The target is an HTH rpiR-type domain-containing protein. Its site combines helix, strand and loop residues, with hydrophobic side chains lying beside a histidine, an aspartate and a lysine.

Target sequence: MSKYNKLWQYIKDNKAGDFELSFDELGQQAGVALDHSFLRYKKELPAYGFEVQKISLKNKVVKFHQL

Starting design, an 81-residue minibinder: GNAIDKLSAPIASLTIAEFVDEETKRLGRLPTPSELKAADFVDYLRKKLGSPEISETNPRVKELKRRLIAYLEEERKRQNQ

A model of the two together, with the target as the first chain:
């Protein structure tokens, strides 16, 4: 259902602590390009035990934090 | 070429949405179109892309300004439901 469900499951299954994904890696794991809808869908991530900490347009990465 | 000329359409849409979200947080409500000053948006682009050379006269900047207003109108519709 969620556009980013594959990405959230990947994070839950493979990550711990603080980490980054590049925009390209994020798109690959999600199966969709990162776009404006990410700001809405990222609110789902806390249910998987993580949160988006920062989106860096300059460095082209998203930073994540384990709750 | 500069960073704005290389900005993909999906990332451009994300950049616009983040600007509106930040202004919303600062104001405590969705901004009106007049509160989204064109100069503030261009400065936001320069900072967020690390590209101080971005010009207000660049055709892609002008297009992003049009998309910013359209995005704001869609967010206003969503909040008024």

The binder's first helix supplies most of the contacts, while its third helix meets the target loop bearing Leu57 and Lys58. Each variant is built on the best design so far, called the reference, and compared with it. All structures and binding changes here are computed predictions, not measurements.

## Variant 1: K48V+L49Q

In the binder's third helix, Lys48 rests on target Leu57 and shares a backbone hydrogen bond with target Lys58, while Leu49 only grazes both. Predicted affinity is essentially unchanged, and the starting design remains the reference. Val48 and Gln49 keep those contacts, and binder Leu14 and Glu18 now also reach Leu57. The hydrogen bond probably survives because it uses no side-chain atoms.

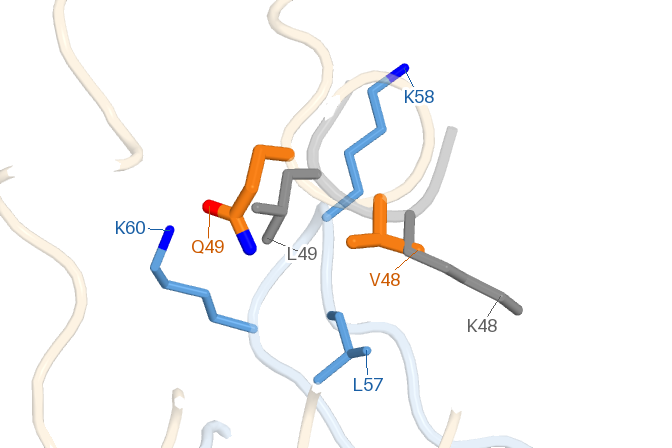
K48V+L49Q beside target Leu57, Lys58 and Lys60, with old side chains gray, new ones orange and target residues blue. In every panel, a dashed line is a polar contact in that particular model; the text goes by what most predictions agree on, which may be fewer bonds.

## Variant 2: S13D+E75M

Ser13, in the binder's first helix, sits against target His36 and hydrogen-bonds to its backbone and ring. Glu75, in the fourth helix, has no lasting target contact. Predicted binding is far weaker, with no reliable pose. Aspartate may fail to replace the hydroxyl, and it brings negative charge near target Asp35.

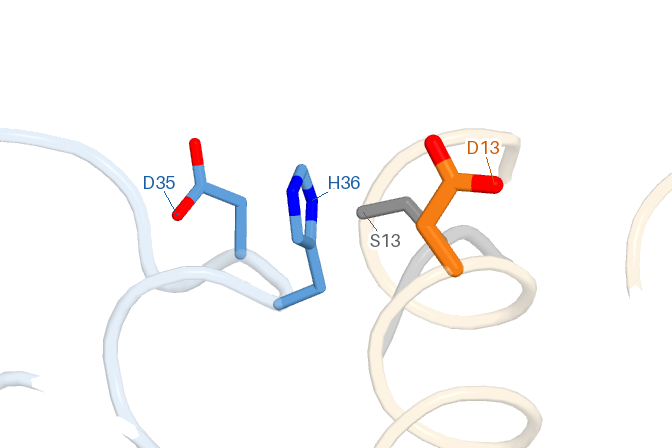
S13D beside target Asp35 and His36.

## Variant 3: V20I+K48E

Binder Val20, in the first helix, makes no steady target contact, whereas Lys48 touches target Leu57 and Lys58. Predicted affinity increases, and this variant becomes the reference. Ile20 gains no contact, and Glu48 keeps only the backbone bond to Lys58. The contacts do not explain the gain, though negative charge may suit this lysine-rich stretch of the target.

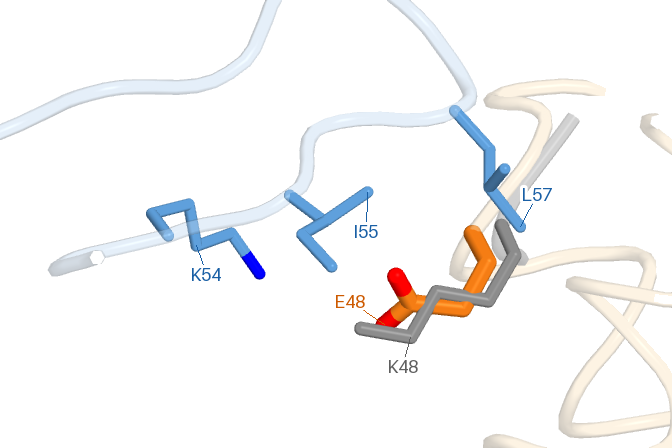
K48E beside target Lys54, Ile55 and Leu57.

## Variant 4: S13N+A17I

Binder Ser13 and Ala17, one helical turn apart, both lie against target His36. Swapping them is predicted to diminish binding greatly, leaving the binder's placement uncertain. Either larger side chain could crowd the histidine.

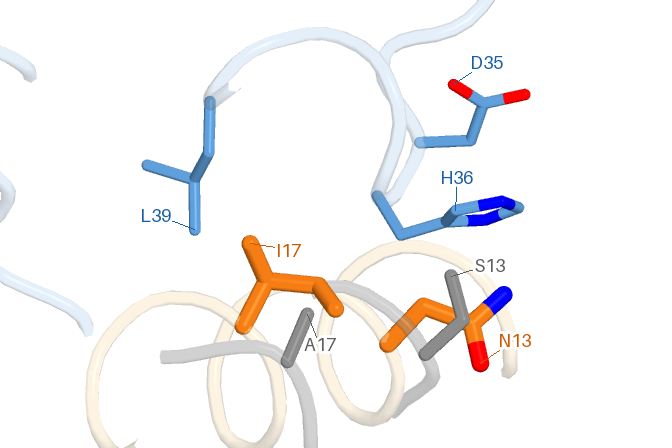
S13N+A17I with target Asp35, His36 and Leu39.

## Variant 5: E48R+L49F

In the reference, binder Glu48 bonds to the backbone of target Lys58, and binder Leu49 leans on target Leu57. Predicted affinity decreases. Yet Arg48 keeps that bond, adds another to the backbone of target Ile55, and joins Phe49 in touching Leu57. Positive charge near the target's lysines, or the phenyl ring's bulk, may outweigh the added contacts.

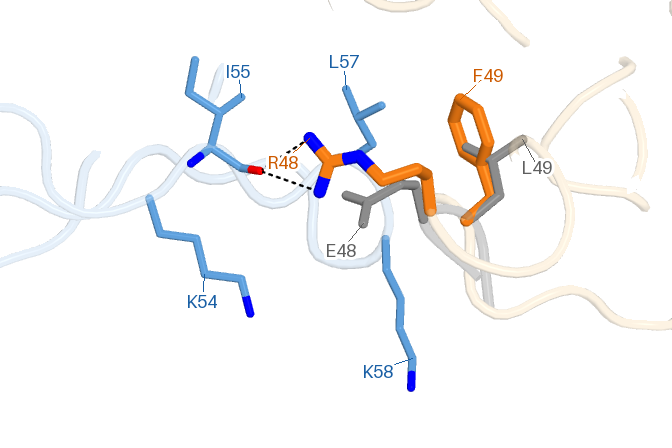
E48R+L49F with target Lys54, Ile55, Leu57 and Lys58.

## Variant 6: S13D+T15F

Binder Ser13 hydrogen-bonds to target His36, and Thr15, on the same helix, touches target Leu57. Predicted binding is much weaker, and no dependable pose emerges. Losing the serine hydroxyl is again a plausible cause, although the bulky Phe15 may contribute.

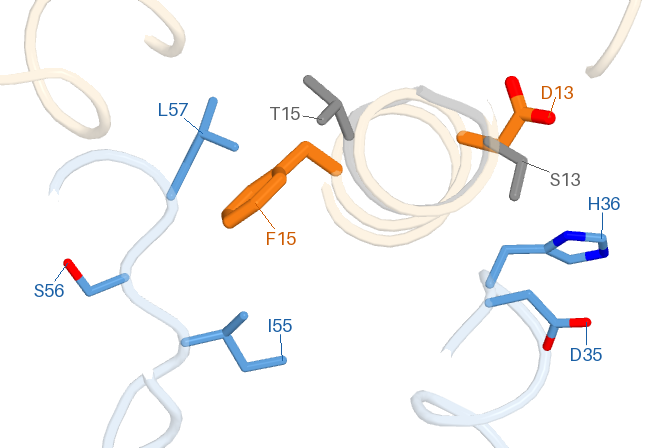
S13D+T15F with target Asp35, His36, Ile55 and Leu57.

## Variant 7: L14G+A17Q

Binder Leu14 nestles among target Leu34, Asp35, His36 and Leu39, with binder Ala17 also against His36. Predicted affinity decreases sharply, and the new contacts cannot be trusted. Glycine removes a central hydrophobic side chain and may loosen the first helix, while glutamine may crowd His36.

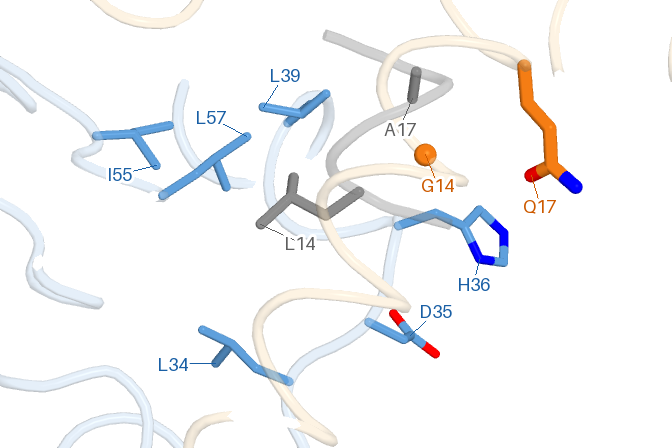
L14G+A17Q among target Leu34, Asp35, His36 and Leu39.

## Variant 8: E48W+L49E

These swaps replace binder Glu48, backbone-bonded to target Lys58, and binder Leu49, which contacts target Leu57. They are predicted to diminish binding severely, with no clear bound arrangement. Glutamate is probably a poor partner for Leu57, and tryptophan may be hard to accommodate.

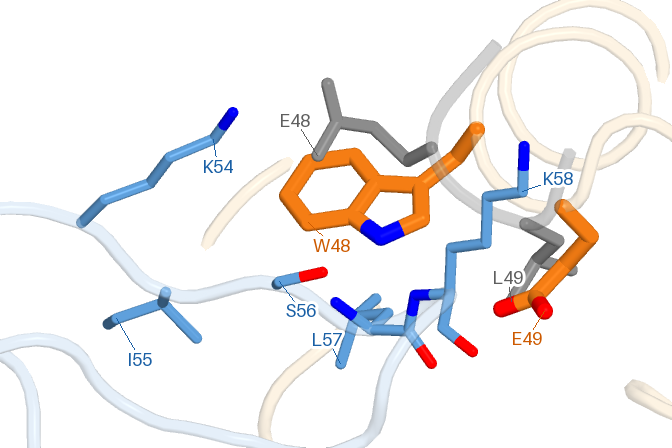
E48W+L49E beside target Lys54 through Lys58.

## Variant 9: L14V+E48R

Binder Leu14 fits against target Leu34, Asp35, His36 and Leu39, while binder Glu48 holds the backbone of target Lys58. Predicted binding is far weaker, and the pose is uncertain. Since Arg48 allows a defined pose in variant 5, suspicion falls on valine, which is shorter than leucine and less suited to helices.

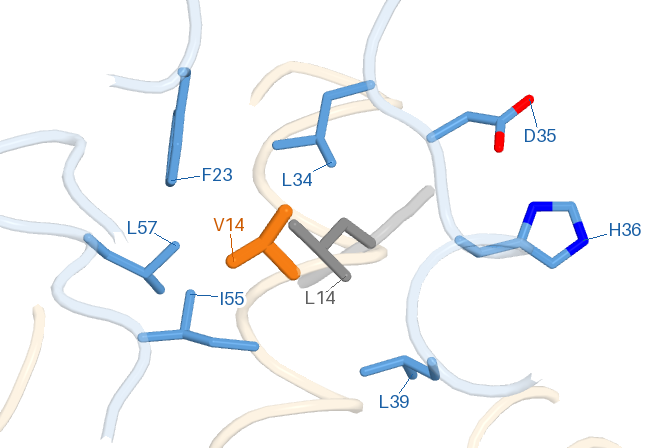
L14V among target Phe23, Leu34, His36 and Leu39.

## Variant 10: I11V+G50P

Ile11, in the binder's first helix, contacts target Phe23 and Leu34. Gly50, in a binder loop, brushes target Lys58. A large decrease in predicted affinity follows, without a reliable pose. Valine may leave a hydrophobic gap, or proline may distort the loop after the third helix.

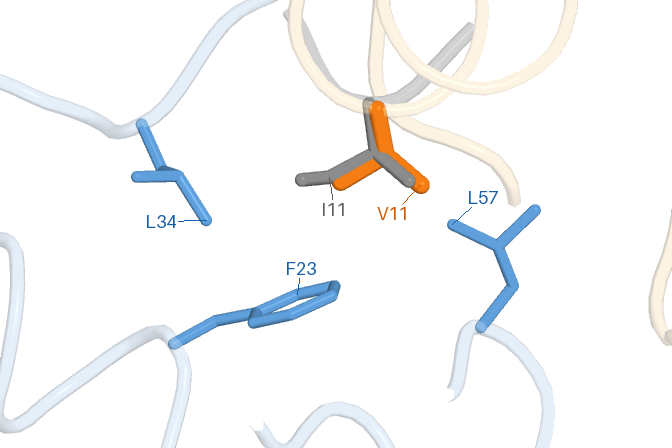
I11V with target Phe23, Leu34 and Leu57.

## Variant 11: E48R+L49R

Arginines replace binder Glu48 and Leu49, the partners of target Lys58 and Leu57 respectively. Predicted binding is much weaker, and the binder cannot be placed with confidence. Only position 49 differs from variant 5, so the steeper loss suggests that it tolerates a hydrophobic ring better than another positive charge.

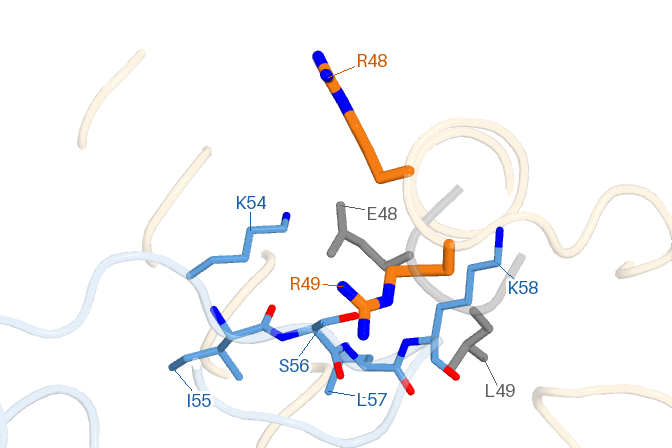
E48R+L49R laid onto the reference pose, beside target Lys54 through Lys58.

## Variant 12: L14K+L49I

Binder Leu14 lies against target Leu34, Asp35, His36 and Leu39, and binder Leu49 against target Leu57. Predicted affinity decreases steeply, leaving no trustworthy pose. Isoleucine preserves hydrophobic character, so the likelier cause is the cost of burying lysine's charge among leucines.

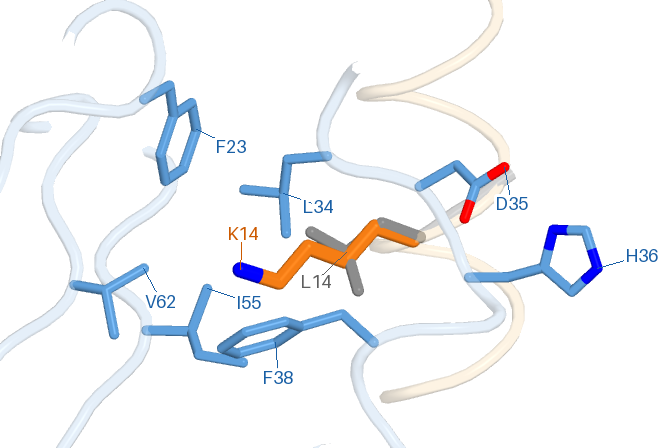
L14K laid onto the reference pose, among target Phe23, Leu34, His36, Phe38 and Ile55.

## Variant 13: A12L+S13D

Binder Ala12 has no persistent target contact, while its neighbor Ser13 hydrogen-bonds to target His36. The pair is predicted to diminish binding greatly, and the pose is unresolved. Asp13 now accompanies a large loss with three different partner swaps, which implicates it without isolating it.

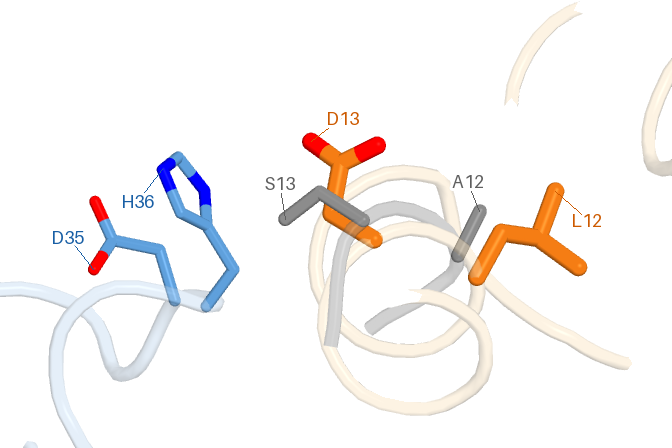
A12L+S13D beside target Asp35 and His36.

## Variant 14: I11E+E48Y

Binder Ile11 covers target Phe23 and Leu34, and binder Glu48 pairs with the backbone of target Lys58. Predicted binding is far weaker, with no convincing pose. A carboxylate probably fits poorly on that nonpolar patch, though Tyr48 may share the blame.

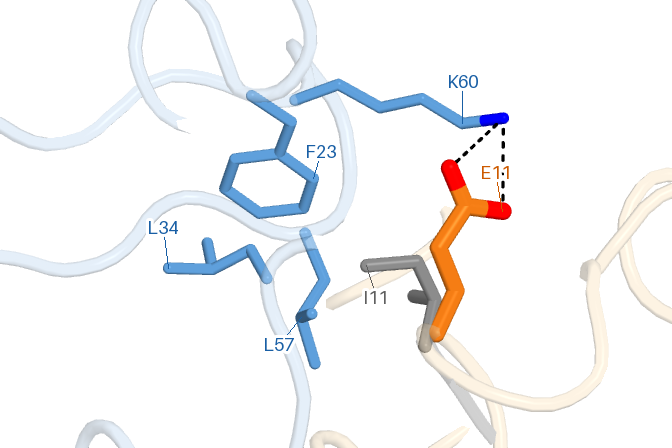
I11E with target Phe23, Leu34, Leu57 and Lys60.

## Variant 15: A17M+G50D

Binder Ala17 abuts target His36, and binder Gly50 lightly touches target Lys58. Predicted affinity decreases greatly, and the bound geometry is uncertain. As in variants 4 and 7, a larger residue at 17 may obstruct the histidine. The loop may also need glycine's flexibility.

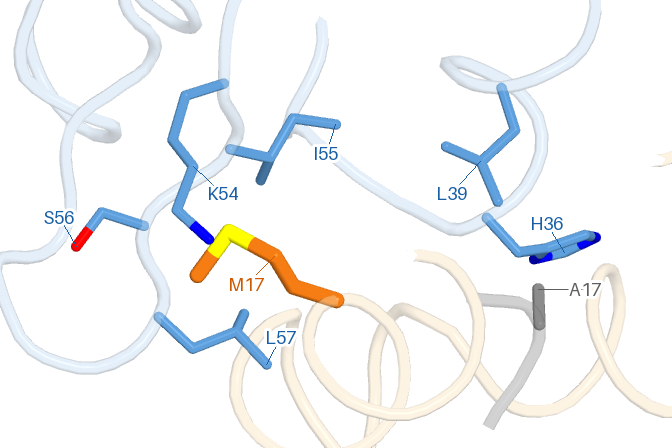
A17M laid onto the reference pose, with target His36, Leu39, Ile55 and Leu57.

## Variant 16: E18L+T57D

In the reference, Glu18 of the binder's first helix lies on target Leu39 and Ile55. The binder's own Thr57, in a loop, makes no steady target contact. These swaps are predicted to boost binding greatly, and the variant becomes the reference. Leu18 keeps both contacts and also reaches target Leu57, while binder Asp57 gains none. Replacing a charge with a hydrocarbon on this hydrophobic surface is the likely reason, although the swaps are not tested separately.

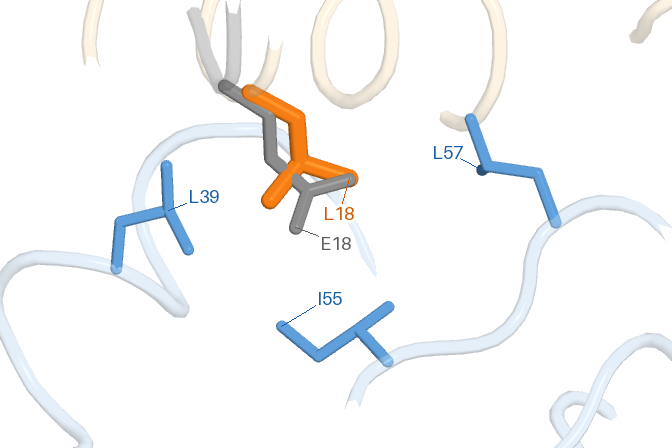
E18L with target Leu39, Ile55 and Leu57.

## Variant 17: L18I+E48I

Binder Leu18 spans target Leu39, Ile55 and Leu57, and binder Glu48 retains its backbone bond to target Lys58. Predicted binding is weaker, so the reference stands. Ile18 touches the same residues, while Ile48 loses the bond and contacts Leu57, as binder Leu14 and Tyr44 now do. The lost bond, the lost negative charge or isoleucine's different branching could each be responsible.

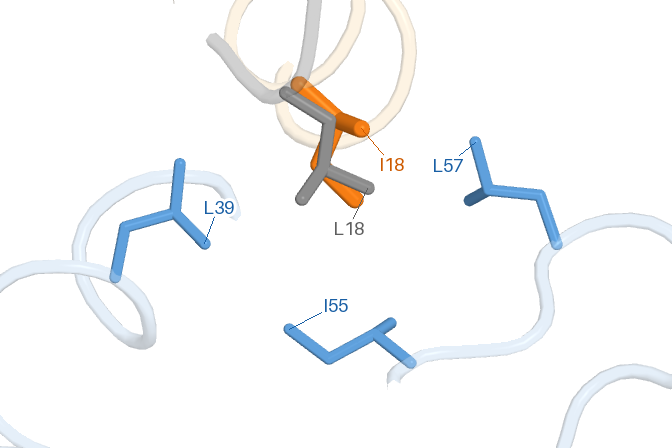
L18I with target Leu39, Ile55 and Leu57.

## What the target asks of a binder

The best design is variant 16, which carries V20I+K48E and E18L+T57D. Its predicted binding is far stronger than that of the starting design, and its interface is modelled with confidence.

Final sequence: GNAIDKLSAPIASLTIALFIDEETKRLGRLPTPSELKAADFVDYLRKELGSPEISEDNPRVKELKRRLIAYLEEERKRQNQ

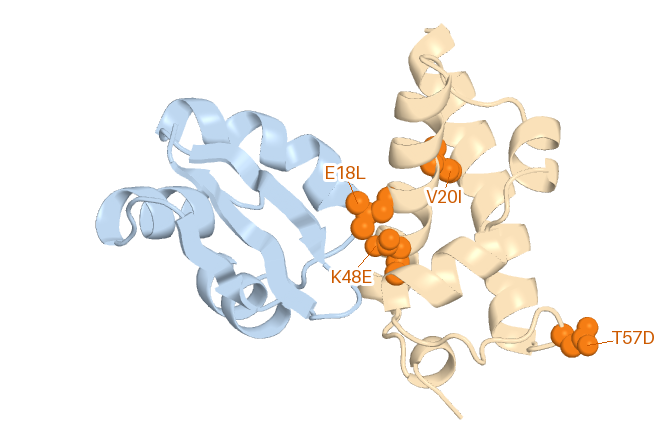
The whole final complex, with the target pale blue, the binder pale orange and side chains that differ from the start as orange spheres.

The predictions favor a first helix with a hydrophobic face: binder Ile11 on target Phe23 and Leu34, binder Leu14 between target Leu34 and Leu39, and binder Leu18 across target Leu39, Ile55 and Leu57. Around target His36 they favor small residues, a hydrogen-bonding serine at 13 and alanine at 17. Binder Pro10, Thr15 and Tyr71 complete the interface, touching target Ala33 and Asp35, Leu57, and His36 respectively.

At the end of the third helix, the favored arrangement is binder Glu48, backbone-bonded to target Lys58, followed by Leu49 and Gly50.

The predictions disfavor charged or shorter side chains at binder positions 11 and 14, larger ones at 13 and 17, arginine at 48 and charge at 49. Because the swaps come in pairs, these preferences are inferences. Matching the chemistry of the target surface appears to matter more than adding contacts, which in variants 1, 5 and 17 brings no predicted gain.